# Side-chain edits in a minibinder against a bacterial nucleotidyltransferase domain protein

The target was a bacterial polymerase beta nucleotidyltransferase domain-containing protein.

Target sequence: MKRILKKIAKELSKIEDVKSIILYGGLARGEFTSRSDLDLFILTTEDKTQKEIHDKVIELESEIGRNIQPTIRTIVELQKTDTGLLQNIFQEGKILYLREPSDIPSAILLQQKPYLIYSFQISSLPQKDKVRFNRQLYEQTRKGYKYKGLLQEIGGQKLSAGCVMIPYEQKEKIEKFFKKFKVKFEQLKVWK

Starting binder: MRPRPPYSDPEAIAMVAQVRRIMGENFVEPLAVLELENGSFIVDALVTYSSGRRRWLYFLAEPQ

Predicted structure:
């Protein structure tokens, strides 16, 4: 099954206007039956691409011996797509292809943006450096005045002690800060 | 209700474990794990913020 899905993704992704390909339905849920169609959601930029996709699907069906049920939507049409289909894709879809990470349909529909989560520990720093680190990173109130920290300045959020989320475009600022204090970190790329 | 696919796949299990390890106390539960052509995964998971709010986030998890 994995090899067949990789072939489908490879061939359909050769069509430049194809932005993402998502398997949904029974096979995405792990329901293995010989009667299950391959339900594919295909995100495109142009309506005219539909014919080219359908022609390729017919060719692929012949080669793999399974029916493929393509649902093709442009980015504009995605916002008008049936709620039930969106729920299936959002909650159970298996992504076979993304041209860019931001081409995830749920990210596009929800206008999700890229962020970075940093996990770090400062327990090994001298106490003076822990104080300076926290004061410079987080908002402080002193003598009735609020002072912005780096996290607030770059539009970041604190998830917990040692865990922050920042907009992707602010990566260099936060990493420069961690390097200044010689703080090691782990990073996750996320969409919100 | 949690979706069932990918829990039997050892690679998917490892990717969820990677996200859980890094997120620590902020990790609540996975919803889905989506394999990409390049061998990376998207992990869709519920997390907590310091405010107590819970959010579904899409994580990129890469093989080590």

All structures and binding changes here were predicted by computer, and none was measured at the bench.

## Leu57Lys

Leu57, on the binder's third strand, rested against target Lys192. Following Leu57Lys, the binder was predicted to bind far more weakly, and the starting design remained the parent. No reliable complex emerged, but putting a positive charge in place of a hydrophobic group beside a lysine was a plausible cause.

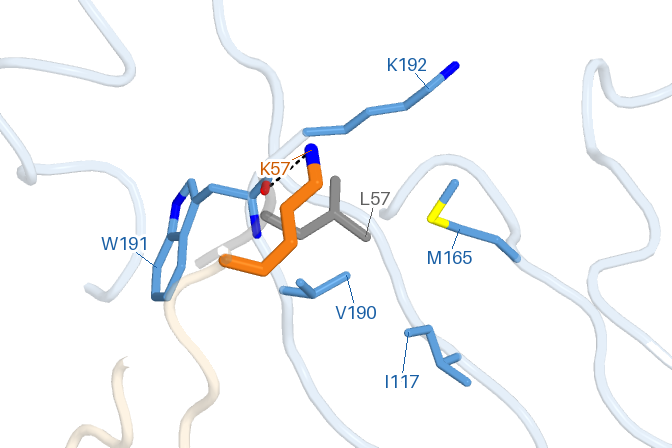
Leu57Lys is shown near target Val190 and Lys192, with the old side chain gray, the new one orange and target residues blue. Dashes in these pictures mark polar contacts in a single prediction; the text counts only contacts that most of the models share.

## Glu37Gln

Glu37, in a binder loop, touched target Lys6. Predicted binding after Glu37Gln was on par with that of the parent, which was retained. The glutamine lay against target Lys10 instead, suggesting that the negative charge had contributed little.

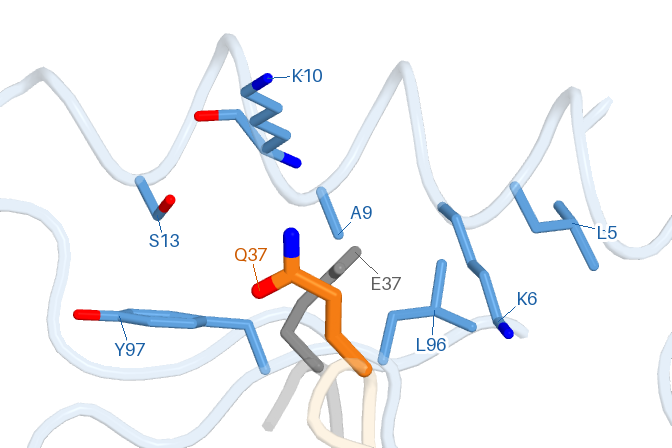
Glu37Gln is shown with target Lys6 and Lys10.

## Arg21His + Met23Phe

In the binder's first helix, Arg21 formed a salt bridge with target Glu186, while Met23 nestled against target Ile117 and Leu188. Arg21His + Met23Phe yielded a far looser binder in the prediction and was discarded. The mutant could not be placed with confidence. A lost charge pair or a crowded ring could have been responsible, but the edits were not tested separately.

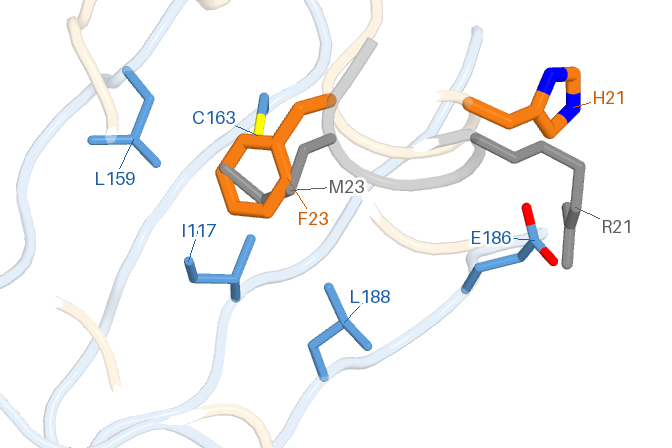
Arg21His + Met23Phe is overlaid on the parent's pose near target Ile117, Glu186 and Leu188.

## Glu35Met

Glu35, on the binder's first strand, made a salt bridge with target Lys2. Following Glu35Met, the binder was predicted to bind about as strongly as before, and the parent stayed. Methionine found no lasting partner, the binder shifted, and its Leu34 left target Lys94 and Ile95. These contacts therefore seemed dispensable.

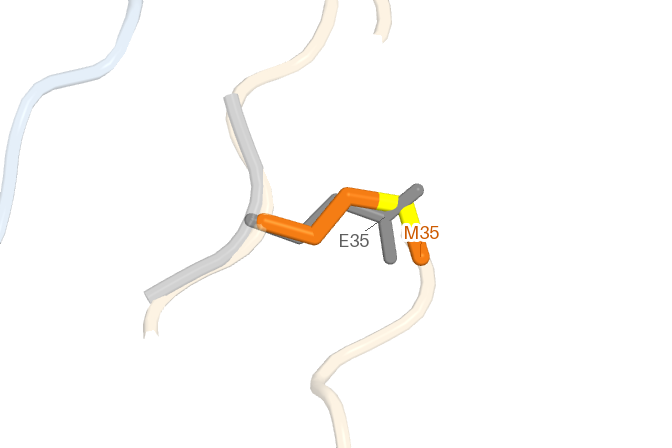
Glu35Met is shown with the parent overlaid on the new pose and no target residue close enough to draw.

## Leu34Tyr

Leu34, on the same binder strand, lay against target Gly93, Lys94 and Ile95. Computed binding after Leu34Tyr was better than the parent's, so this mutant became the parent. The tyrosine held no steady contact, but the binder shifted and its Met1 reached target Ile95. Any benefit may thus have been indirect.

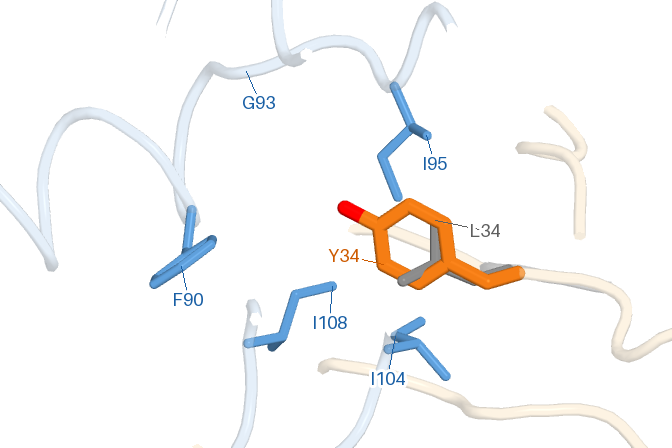
Leu34Tyr is shown in the new pose near target Phe90, Gly93 and Ile95.

## Tyr34Ile

The binder's new Tyr34 had no consistent partner on the target. Tyr34Ile yielded a looser binder in the model, so tyrosine was kept. Isoleucine also lacked a steady partner, and the contacts did not explain the difference.

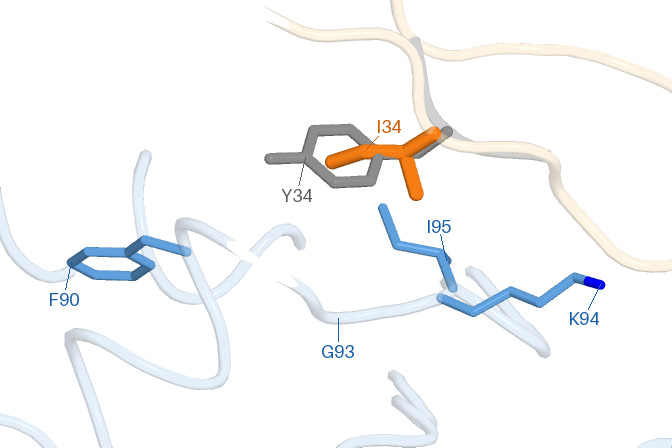
Tyr34Ile is shown near target Gly93, Lys94 and Ile95.

## Pro3Leu + Ile22Tyr

Binder Pro3, in a loop, made no stable target contact, whereas Ile22 in the first helix sat against target Glu186 and Leu188. Following Pro3Leu + Ile22Tyr, the binder was predicted to bind far more weakly, and neither edit was kept. There was no dependable pose. Crowding at position 22 was plausible, though this pair alone could not establish it.

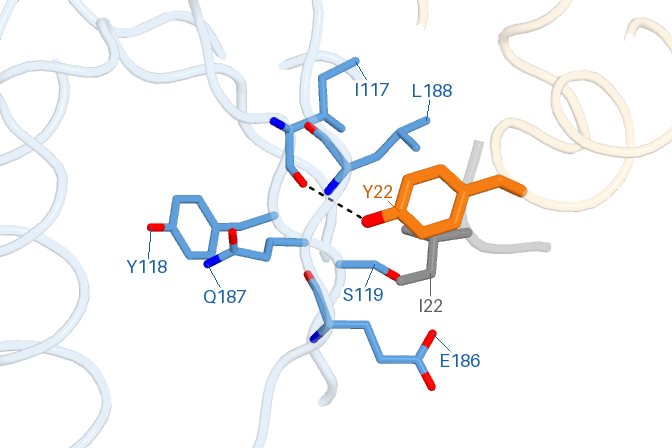
The Ile22Tyr edit of the pair is shown with target Ser119, Glu186 and Leu188.

## Trp56Glu

Trp56, on the binder's third strand, had no persistent target contact. Predicted binding after Trp56Glu was far worse than that of the parent, which stayed. The binder adopted a different pose, in which Glu56 touched and hydrogen-bonded to target Trp191. Glutamate may have unsettled the strand's original arrangement, and the new bond evidently did not compensate.

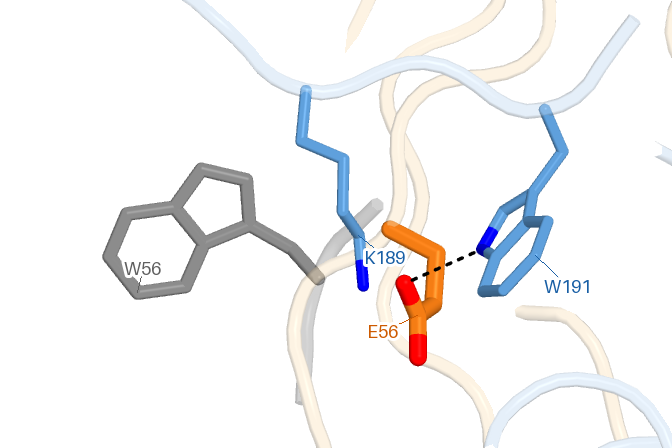
Trp56Glu is shown in the new pose with target Lys189 and Trp191.

## Leu60Glu

Further along that binder strand, Leu60 paired backbone to backbone with target Lys189 and leaned on both Lys189 and Trp191. Leu60Glu yielded a binder computed to be looser and was dropped. Glutamate kept the Lys189 contacts and hydrogen-bonded to Trp191, but the pose shifted. Binder Leu57 gained target Val190, while binder Met23 and Tyr58 lost their packing against target Leu188 and Trp191, respectively. A nonpolar side chain probably suited the tryptophan ring better.

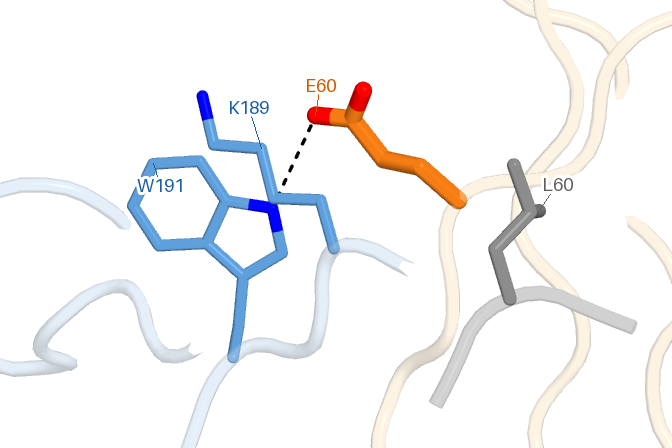
Leu60Glu is shown beside target Lys189 and Trp191.

## Leu57Phe + Leu60Glu

In the parent's third strand, Leu57 touched target Lys192, and Leu60 touched target Lys189 and Trp191. Following Leu57Phe + Leu60Glu, the binder was expected to bind more weakly, so both leucines stayed. In a shifted pose, Phe57 reached target Ile117, Met165, Val190 and Lys192, and Glu60 formed a salt bridge with Lys189. The broader packing apparently could not offset the glutamate, which had also been unfavorable alone.

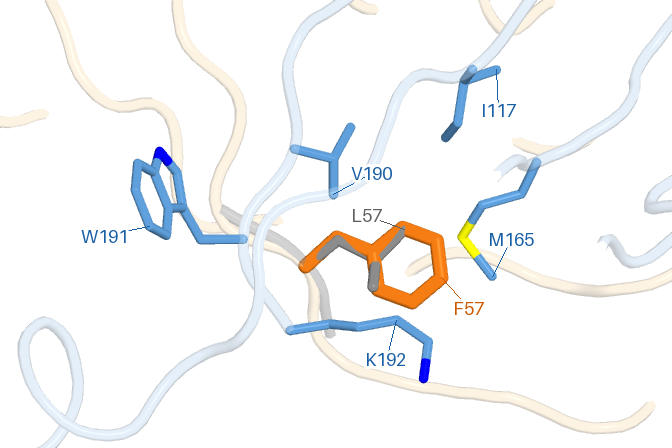
The Leu57Phe edit of the pair is shown among target Ile117, Met165, Val190 and Lys192.

## Glu25Asn + Asn26Tyr

In the loop after the binder's first helix, Glu25 grazed target Ser160. Its neighbor Asn26 touched target Leu159 and hydrogen-bonded to that residue's backbone and to Ser160. Modelled binding after Glu25Asn + Asn26Tyr was far worse than the parent's, and the pair was rejected. No trustworthy pose was found. Tyrosine may have been too bulky for this polar contact, although neither edit was isolated.

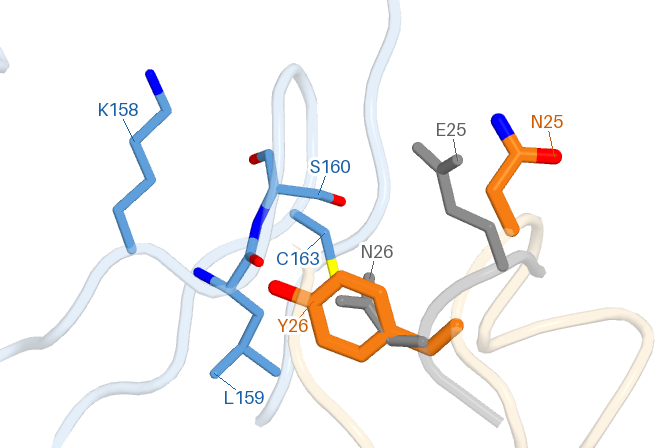
Glu25Asn + Asn26Tyr is overlaid on the parent's pose near target Leu159 and Ser160.

## Ile22Tyr

This mutant changed only Ile22, the binder helix residue lying against target Glu186 and Leu188. Ile22Tyr yielded a far looser binder by prediction and was not kept. Again no reliable complex appeared. This edit was enough to account for the earlier result with Pro3Leu, probably because the ring did not fit where isoleucine had.

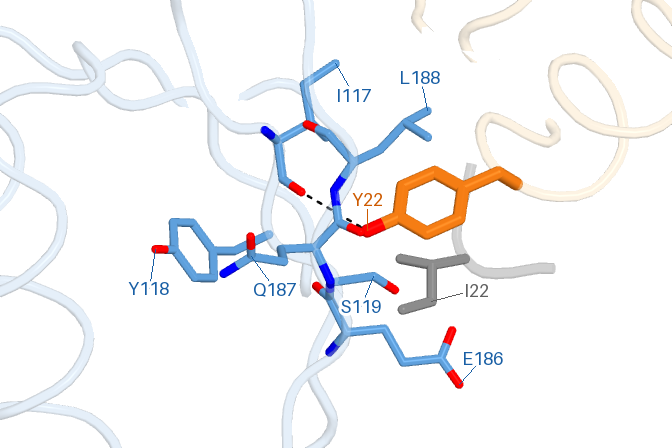
Ile22Tyr is shown with target Ile117, Glu186 and Leu188.

## Arg55Glu + Trp56Arg

Neither Arg55 nor Trp56, on the binder's third strand, steadily touched the target. Following Arg55Glu + Trp56Arg, the binder was predicted to bind more strongly and became the parent. Glu55 packed against target Lys192 and formed a salt bridge with it, while Arg56 only brushed target Trp191 and Lys192. Binder Arg53 gained a hydrogen bond to target Gln157, though binder Asn26 and Ser50 lost theirs to the target backbone. Better charge matching at Lys192 was a likely reason, but the gain belonged to the pair.

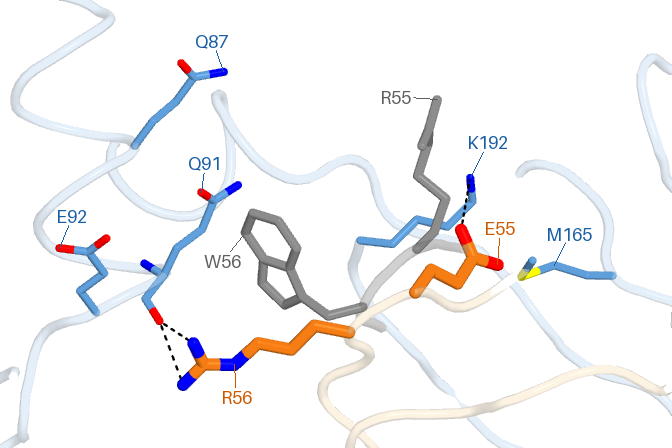
Arg55Glu + Trp56Arg is shown with target Glu92, Met165 and Lys192.

## Glu37Pro

In this parent, loop residue Glu37 had no steady target partner. Computed binding after Glu37Pro matched that of the parent, which was retained. Proline touched target Ile95, but as with glutamine, the position seemed to matter little.

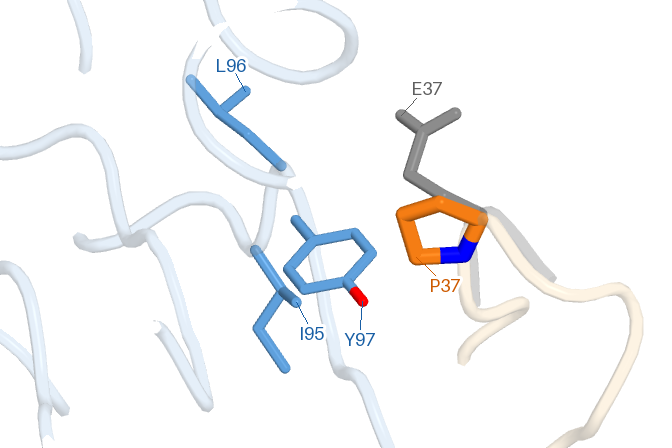
Glu37Pro is shown near target Ile95, Leu96 and Tyr97.

## Ile22Arg

Ile22 still held the binder's helix against target Glu186 and Leu188. Ile22Arg yielded a binder predicted to be looser, so isoleucine stayed. The pose was different, with arginine touching target Gln112 and Lys192 and hydrogen-bonding to Gln112 and the Trp191 backbone. Like tyrosine, it was probably too large or too polar for the original site.

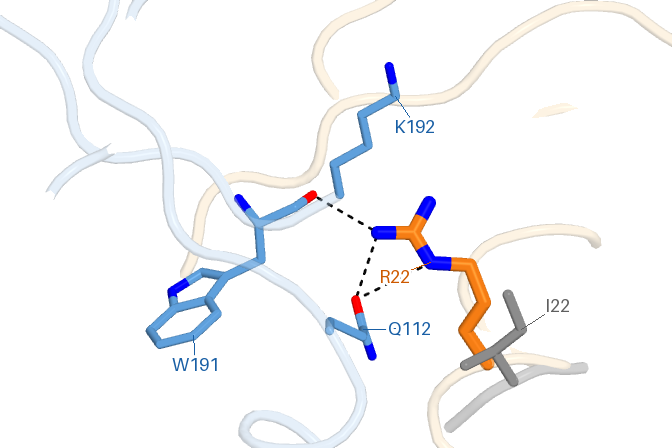
Ile22Arg is shown in the new pose with target Gln112, Trp191 and Lys192.

## Ser50Pro

Ser50, in a binder loop, no longer made a stable target contact. Following Ser50Pro, the binder was predicted to bind more strongly, and the edit was carried forward. Proline settled against target Ser160, and binder Glu25 gained a hydrogen bond to the backbone of target Ala161. Binder Asn26 and Glu55 lost their packing against target Leu159 and Lys192, respectively. The ring may have stiffened the loop in a useful shape.

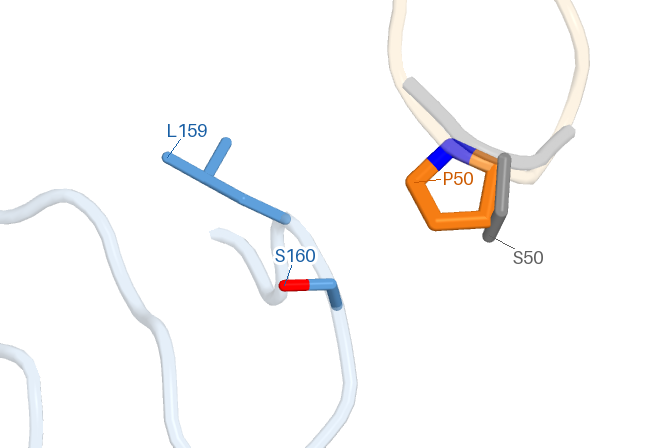
Ser50Pro is shown beside target Leu159 and Ser160.

## Tyr58Arg

Tyr58, on the binder's third strand, touched target Gln112 and Trp191 and paired with the latter's backbone. Predicted binding after Tyr58Arg was on par with the parent's, and tyrosine stayed. Arginine lost the packing against Trp191 but kept the Gln112 contact and the backbone bond, suggesting that the aromatic ring was optional.

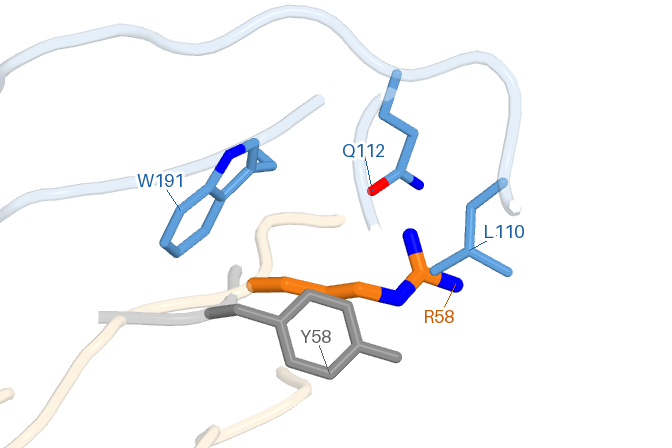
Tyr58Arg is shown with target Leu110, Gln112 and Trp191.

## What the predictions favored

The best design carried Leu34Tyr + Ser50Pro + Arg55Glu + Trp56Arg. Its interface was modelled with confidence, and its predicted binding was far better than the starting binder's.

Final binder: MRPRPPYSDPEAIAMVAQVRRIMGENFVEPLAVYELENGSFIVDALVTYPSGRRERLYFLAEPQ

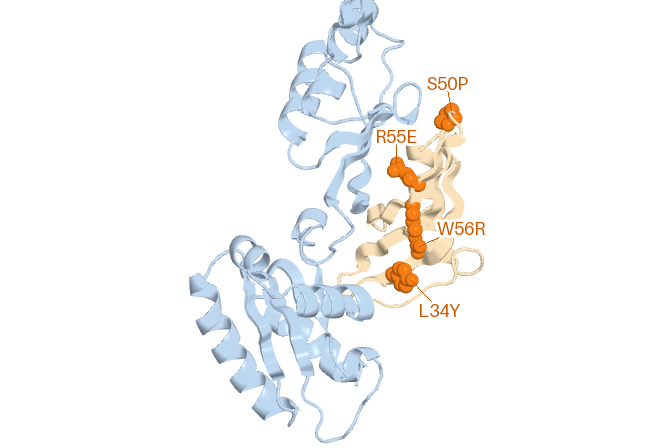
The final complex is shown with the target pale blue, the binder pale orange and the changed side chains as orange spheres.

The modelled interface relied on the binder's third strand, where positions 58 and 60 paired with the backbones of target Trp191 and Lys189. The predictions favored hydrophobic side chains at binder 57 and 60 and a compact nonpolar one at helix position 22. Binder Met23 and Phe59 also covered target Leu188, and binder Arg21 paired with target Glu186, though none of these was tested alone.

Around that core, they favored tyrosine at binder 34, proline at 50, Glu55 together with Arg56, and keeping the polar Glu25 and Asn26 beside target Ser160. Binder positions 35, 37 and 58 tolerated the replacements tried.

The predictions argued against tyrosine or arginine at 22, glutamate at 56 or 60, lysine at 57, and the pairs Arg21His + Met23Phe and Glu25Asn + Asn26Tyr. Extra hydrogen bonds or salt bridges were no guarantee of better predicted binding, particularly when they came at the cost of hydrophobic packing.